# Side-chain swaps in a minibinder against the QdtA cupin domain

The target, a sugar 3,4-ketoisomerase QdtA cupin domain-containing protein: MKILQGGFFEDHRGIVSFNNLLDLNLVKRMYVIENIDKEICRAWQGHQIEKRWFVAVNGLFEIKVVKIDDFKTPSDKLESESFVLKGKSMDSLYIEEGHATSIQALEPNSKLVVFSDYNLGEIKDDYKFDSQKWKH

The starting binder, a helical miniprotein of 76 residues: SELEAAFAARVNEETEAKFLVRLYKNARKSGYSPKRAYKLVELYLRQYAGEDGEFSPLMRRILAKARERIRKLEAQ

The two are predicted to dock like this:
Amino acid sequence: MKILQGGFFEDHRGIVSFNNLLDLNLVKRMYVIENIDKEICRAWQGHQIEKRWFVAVNGLFEIKVVKIDDFKTPSDKLESESFVLKGKSMDSLYIEEGHATSIQALEPNSKLVVFSDYNLGEIKDDYKFDSQKWKH
Amino acid sequence: SELEAAFAARVNEETEAKFLVRLYKNARKSGYSPKRAYKLVELYLRQYAGEDGEFSPLMRRILAKARERIRKLEAQ
């Protein structure tokens, strides 16, 4: 995982936010997550083959990431790594294949854009694990 | 590092200190303990620190401003 740093420019008209490090040539699809309630935590979604890029376009998120040892029977003892994404800066969290993620909004009206390097339906690569499996 | 230099070029100390306080407050509202919410504040800055994990002088100033404001919030 790594942070691909974005930026913004602000003047009397408003703000332009950008990310010049996220390589859009790699991206095949995108979607937006907006939870109705900040208490909702989306955990754990895994991908063995897909790469993902997360960008908060509004609000505030904690993203936890676990490197999976075995997608059939992953250990319960894997450690998570936490990241914070905020709107305006357009920083992206790049997540390599072989990881599971937990997504927690920390304030109302938080919106997360997720990019993937595979088209919808191109591969079978969605793994779901119990939300309490790697609770830290 | 490149990441740390890009962060320094982008940030304003006061604005970033205010953001760290916002992060702390929202974590607390989401049920995080004071200790865990403060850890999240430090973790955010470490995302942009060098590989040794040491805070730059700029990051230390930002964190000091945020820490003092957080201390006042918890005292009120």

The site spans several target strands and their loops. Its nonpolar side chains, including Leu60, Val84 and Leu106, lie among charged ones such as Glu62, Lys86, Asp91 and Glu107. All structures here, and all verdicts on binding, come from computation rather than measurement. Each mutant is compared with the template, the best design so far.

## 1. Position 29

The first mutant has arginine in place of Lys29, a helix 2 residue that grazes the target's Lys38. Predicted binding is about the same, so the template stands. Arginine keeps both the positive charge and the marginal contact.

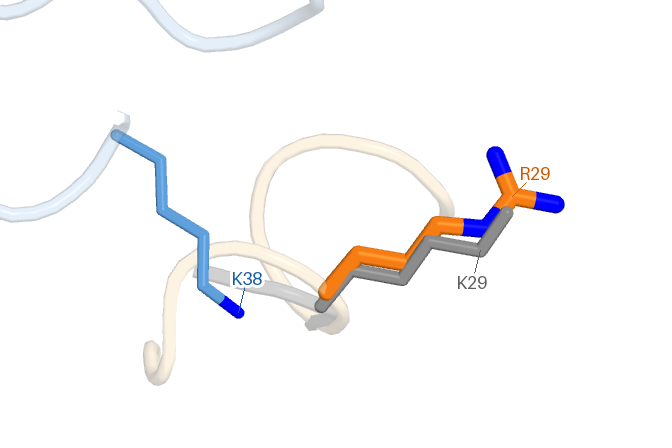
Arginine in place of Lys29 near Lys38, with the old side chain gray, the new one orange and the target blue. Dashes in these pictures mark polar contacts in a single prediction; the text counts only contacts that most of the models share.

## 2. Position 26

Next comes glycine in place of Asn26, which lies against the target's Leu106 and Glu107 and hydrogen-bonds to the latter. This mutant is predicted to bind better and becomes the template. Glycine hardly reaches Leu106, but the binder's Arg22 now rests on Glu107 and its Tyr32 on Gln104. Removing the side chain may let helix 2 settle more comfortably.

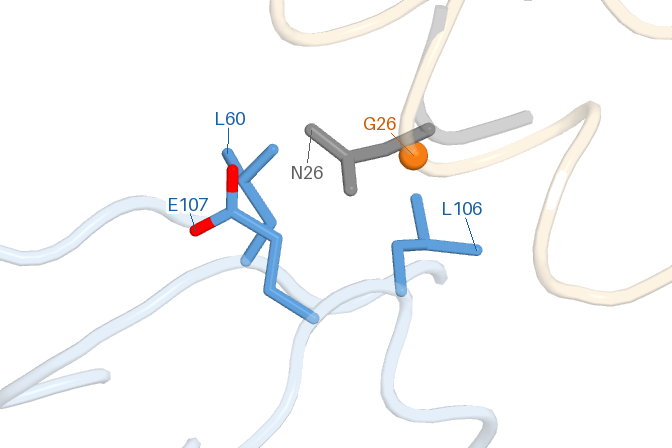
Glycine in place of Asn26, with target Leu60, Leu106 and Glu107.

## 3. Positions 10, 23 and 43

Serine goes in place of Arg10, and phenylalanine in place of both Leu23 and Leu43. Arg10, on helix 1, touches the target's Gln5, hydrogen-bonds to the Gly6 backbone and forms a salt bridge with Asp91. Leu23 covers target Val84, while Leu43 brushes Ser82. Computed binding goes down sharply, leaving no reliable model of the complex. Lost charge pairing or crowding by the rings could be responsible.

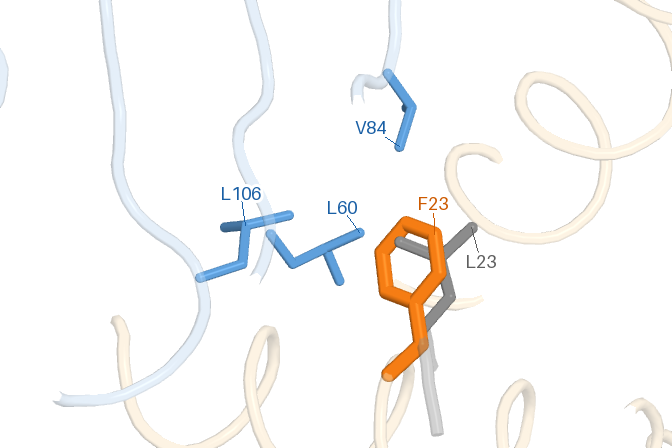
Phenylalanine in place of Leu23, with target Leu60, Val84 and Leu106.

## 4. Position 10

Serine in place of Arg10 now comes alone, at the residue linking the target's Gln5, Gly6 and Asp91. Predicted binding is weaker. Serine only skims Gln5, and is presumably too short to replace the hydrogen bond, with no charge for the salt bridge. The drop is smaller than before, suggesting that one or both phenylalanines also did harm.

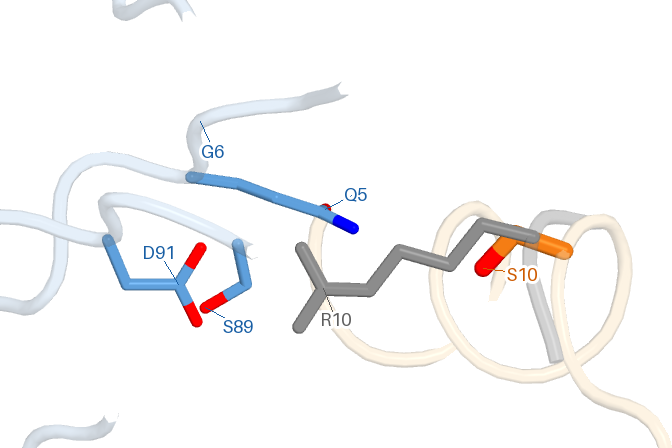
Serine in place of Arg10, with target Gln5, Gly6 and Asp91.

## 5. Positions 10, 16 and 32

This mutant has tyrosine in place of Arg10, glutamine in place of Glu16 and threonine in place of Tyr32. Arg10 and Glu16 pair with the target's Asp91 and Lys86. Tyr32, in a loop, hydrogen-bonds to target Glu62 and lies against Gln104 and Leu106. The combination is expected to reduce affinity greatly, and its placement is uncertain. It gives up charge pairs and an aromatic contact together, so no single swap can be blamed.

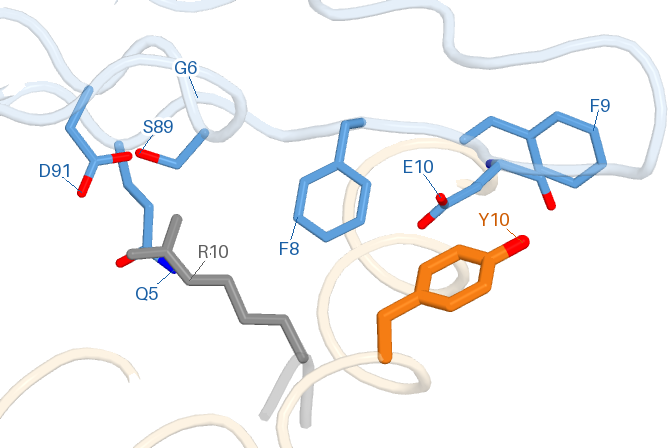
Tyrosine in place of Arg10, laid onto the template's pose, near target Gln5, Gly6 and Asp91.

## 6. Position 3

Here we have glutamine in place of Leu3, which leans from helix 1 onto the target's Ile3 and Gln5. Computed binding goes up, and the swap is carried forward. The packing disappears, and the residue's backbone hydrogen-bonds to Gln5. A polar side chain may suit this edge better, although the starting design made that same bond with leucine.

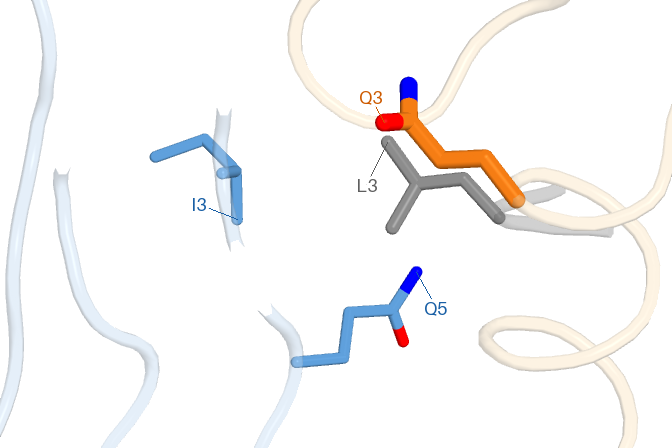
Glutamine in place of Leu3, with target Ile3 and Gln5.

## 7. Position 10

With glutamine in place of Arg10, a neutral amide replaces the partner of the target's Gly6 and Asp91. The mutant is predicted to bind far worse. Gln10 finds no lasting contact, and the binder's Gln3 and Tyr48 both lose target Gln5. Arginine's reach and charge probably hold this whole end of the interface.

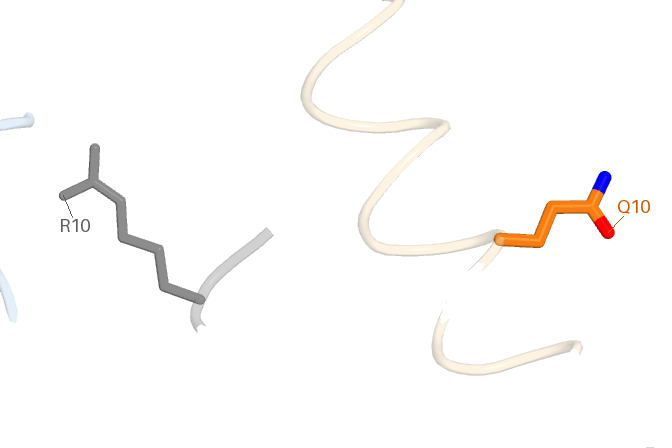
Glutamine in place of Arg10, with the old binder laid onto the new pose.

## 8. Positions 10, 44 and 47

Threonine in place of Arg10, Asp91's partner, joins valine in place of Tyr44 and methionine in place of Gln47. On helix 3, Tyr44 covers the target's Val84 and hydrogen-bonds to Lys86, while Gln47 touches Phe83 and bonds to the Val84 backbone. Predicted binding is much weaker, with no trustworthy pose. Neither new helix 3 side chain can make those hydrogen bonds, but losing Arg10 might be enough by itself.

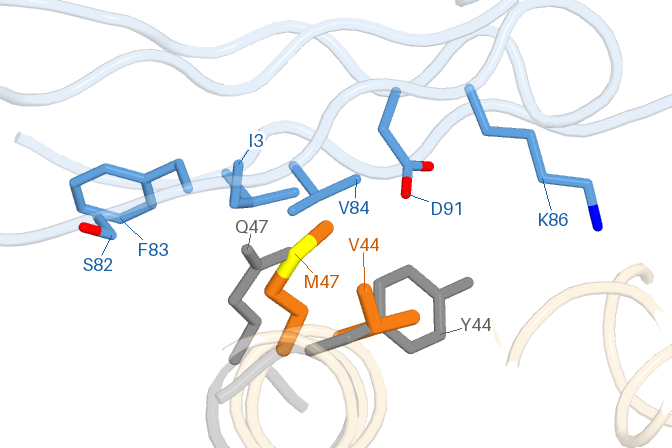
Valine in place of Tyr44 and methionine in place of Gln47, with target Phe83, Val84 and Lys86.

## 9. Position 30

The swap is asparagine in place of Ser30, on helix 2, just within reach of the target's Lys38, Ala105 and Leu106. Computed binding holds steady, and the template is kept. Asn30 hydrogen-bonds to Gln104 and the backbones of Lys38 and Ala105, and rests on Leu106, while the binder's Tyr32 loses Gln104. The new bonds may merely repay the cost of displacing water.

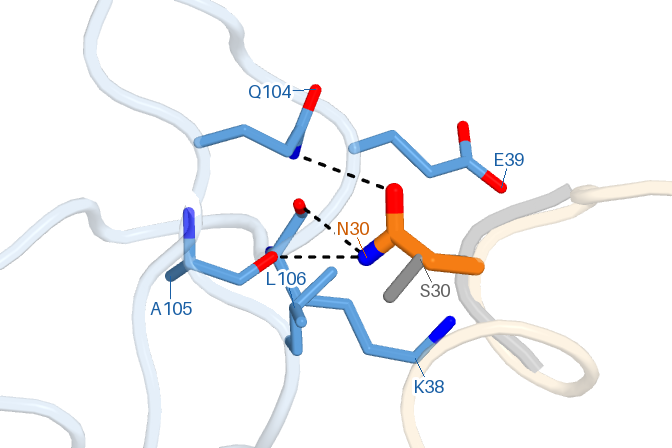
Asparagine in place of Ser30, with target Lys38, Gln104, Ala105 and Leu106.

## 10. Positions 7, 22 and 29

This mutant carries proline in place of Phe7, histidine in place of Arg22 and arginine in place of Lys29. Phe7 and Lys29 lightly touch the target's Gln5 and Lys38; Arg22 lies on Leu60 and pairs with Glu107. Computed binding goes down steeply. His22 keeps only a hydrogen bond to Glu107, and helix 1 loses its hold on Gln5 and Gly6. Arg29 was harmless alone, so suspicion falls on the lost salt bridge or on proline distorting the helix.

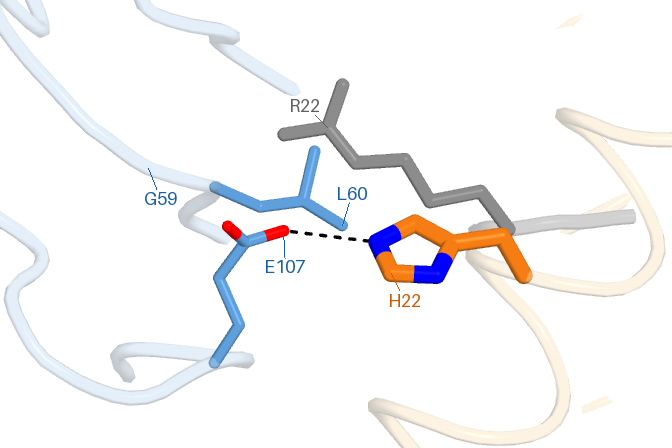
Histidine in place of Arg22, with target Leu60 and Glu107.

## 11. Position 18

Glutamate in place of Lys18 reverses a charge on helix 2 that has no regular target partner. Predicted binding is essentially unchanged, and the swap is not kept. Glu18 makes no stable contact either, which probably explains the indifference.

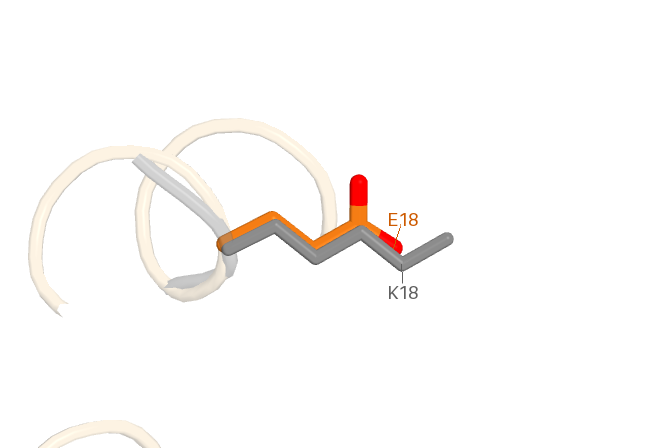
Glutamate in place of Lys18, with no target residue close enough to draw.

## 12. Positions 30, 43 and 68

Asparagine in place of Ser30 returns beside the target's Lys38, Ala105 and Leu106, now with alanine in place of both Leu43 and Glu68. Leu43 sits on target Ser82 and Phe83; Glu68, on helix 4, has no steady partner. Together the swaps are expected to enhance affinity, and all enter the template. Asn30 repeats its earlier hydrogen bonds, Ala43 barely meets Ser82, and Ala68 stays clear. Since Asn30 alone was neutral, the gain seems to need at least one alanine, though the contacts do not show why.

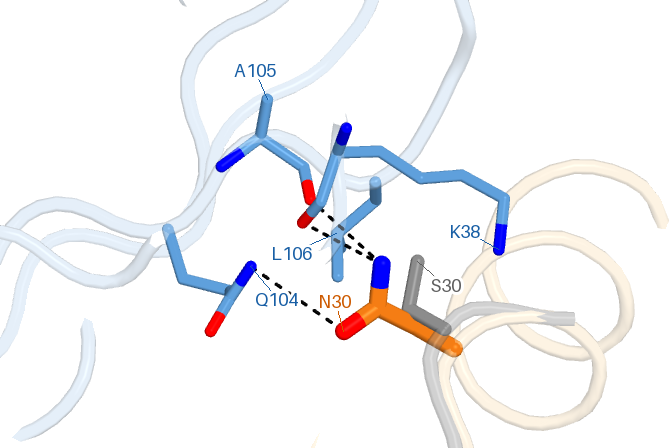
Asparagine in place of Ser30, beside target Lys38, Gln104, Ala105 and Leu106.

## 13. Position 7

Next is methionine in place of Phe7, whose backbone hydrogen-bonds to the target's Gln5. The mutant is predicted to bind worse. Met7 loses that contact, the binder's Gln3 also loses Gln5, and Arg10 lets go of Gly6 and Asp91. The ring may help position helix 1.

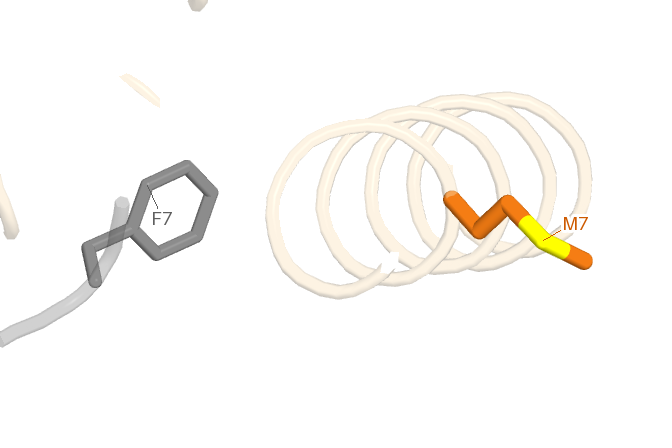
Methionine in place of Phe7, with the old binder laid onto the new pose.

## 14. Position 36

Tyrosine goes in place of Arg36, which reaches from helix 3 to pair with the target's Glu62, close to the like-charged Lys64. Computed binding stays level, so arginine remains. Tyr36 hydrogen-bonds to Glu62 and Ser82 and touches His136. These contacts, with relief from the repulsion, plausibly offset the lost salt bridge.

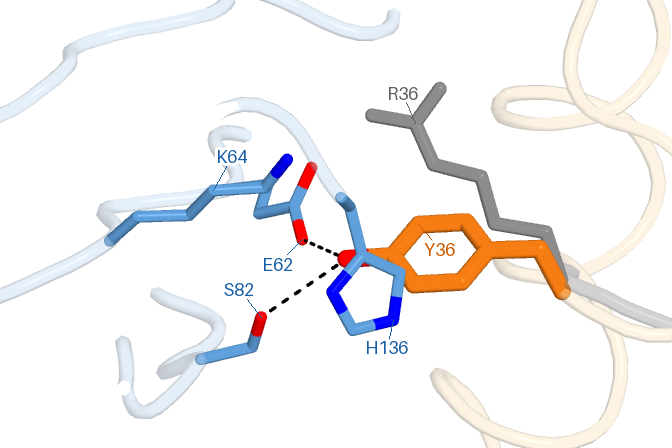
Tyrosine in place of Arg36, with target Glu62, Lys64, Ser82 and His136.

## 15. Position 27

This mutant has tyrosine in place of Ala27, a helix 2 residue in glancing contact with the target's Leu106. Predicted binding is far weaker. Tyr27 lies on Leu106 and hydrogen-bonds to Glu62, but the binder's Tyr32 loses Glu62 and Asn30 loses Leu106. The ring apparently displaces neighbours that were already well placed.

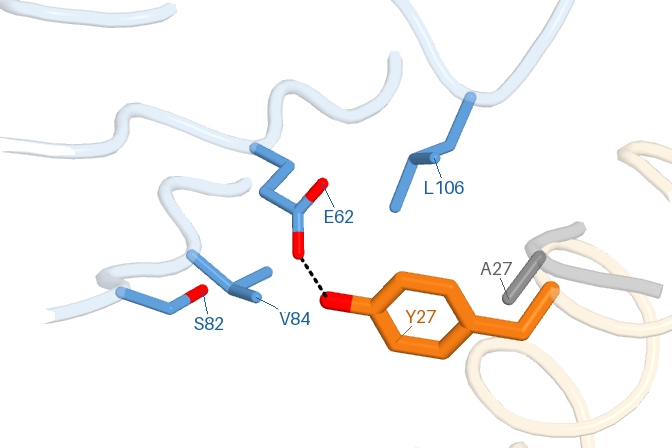
Tyrosine in place of Ala27, with target Glu62, Val84 and Leu106.

## 16. Position 7

Tyrosine in place of Phe7 adds a hydroxyl to the residue whose backbone bonds to the target's Gln5. It is expected to leave affinity much as it was, and phenylalanine stays. The bond survives, consistent with an aromatic ring helping to seat helix 1.

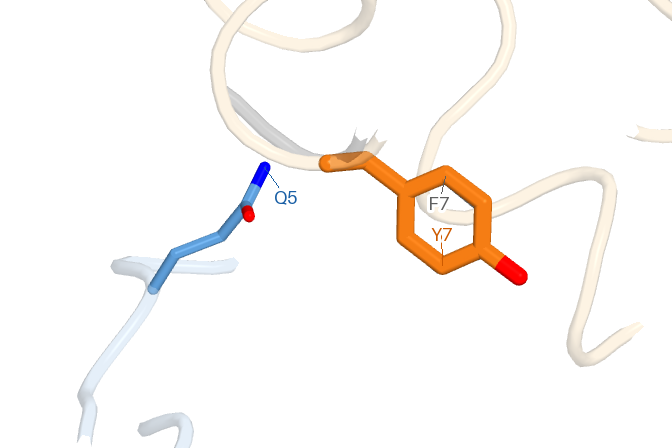
Tyrosine in place of Phe7, with target Gln5.

## 17. Position 44

The swap here is glutamine in place of Tyr44, which covers the target's Val84 and hydrogen-bonds to Lys86. Computed binding goes down. Gln44 still touches Val84 but drops the Lys86 bond, probably because it lacks tyrosine's rigid reach.

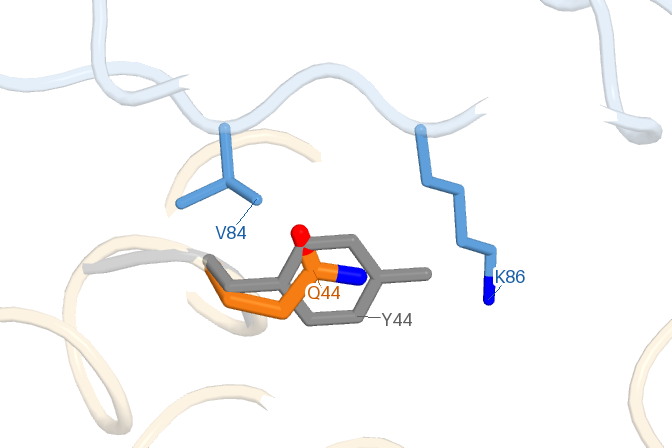
Glutamine in place of Tyr44, with target Val84 and Lys86.

## 18. Positions 19, 40 and 48

Lysine in place of Phe19 comes with methionine in place of Leu40 and histidine in place of Tyr48. Phe19 lies on the target's Leu60 and Lys86, and Leu40 on Glu62 and Val84. Tyr48 touches Ile3 and Gln5 and hydrogen-bonds to Asp91. This mutant is predicted to bind much worse, with no dependable arrangement on the target. A positive charge beside Leu60 and Lys86 looks unfavorable, but none of these swaps is tested alone.

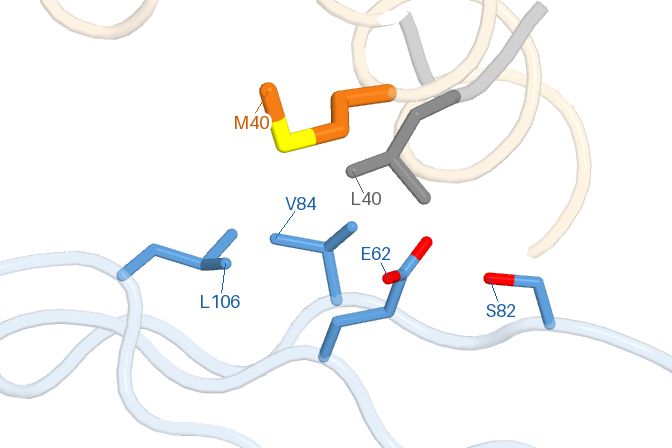
Methionine in place of Leu40, with target Glu62, Val84 and Leu106.

## What this target wants

The best design is mutant 12, carrying Gln3, Gly26, Asn30, Ala43 and Ala68. It is predicted to bind far better than the start, with a confidently modelled interface.

Its sequence: SEQEAAFAARVNEETEAKFLVRLYKGARKNGYSPKRAYKLVEAYLRQYAGEDGEFSPLMRRILAKARARIRKLEAQ

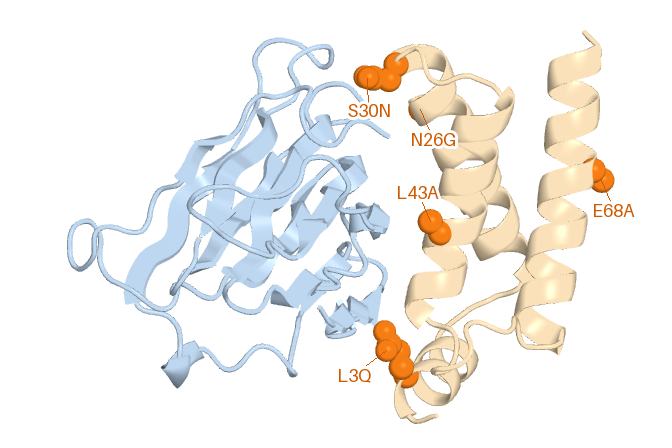
The final complex, with the target pale blue, the binder pale orange and side chains that differ from the start as orange spheres.

The predictions favor arginine at binder position 10, reaching the target's Gly6 and Asp91, an aromatic ring at 7, and tyrosine at 44, spanning Val84 and Lys86. They prefer glutamine to leucine at 3 and small residues at 26 and 27. Asn30, Ala43 and Ala68 are favored as a set, while 18, 29 and 36 tolerate the swaps tried.

In the model, the binder's Phe19, Leu23 and Leu40 cover the nonpolar patch at target Leu60 and Val84. Around them, binder Glu16, Arg22, Tyr32, Gln47 and Tyr48 meet target Lys86, Glu107, Glu62, the Val84 backbone and Asp91, respectively. These binder residues were changed only in combinations, so their individual worth is inferred.

The computed results argue against neutral replacements for Arg10, bulk at 27, and new contacts that come at a neighbour's expense.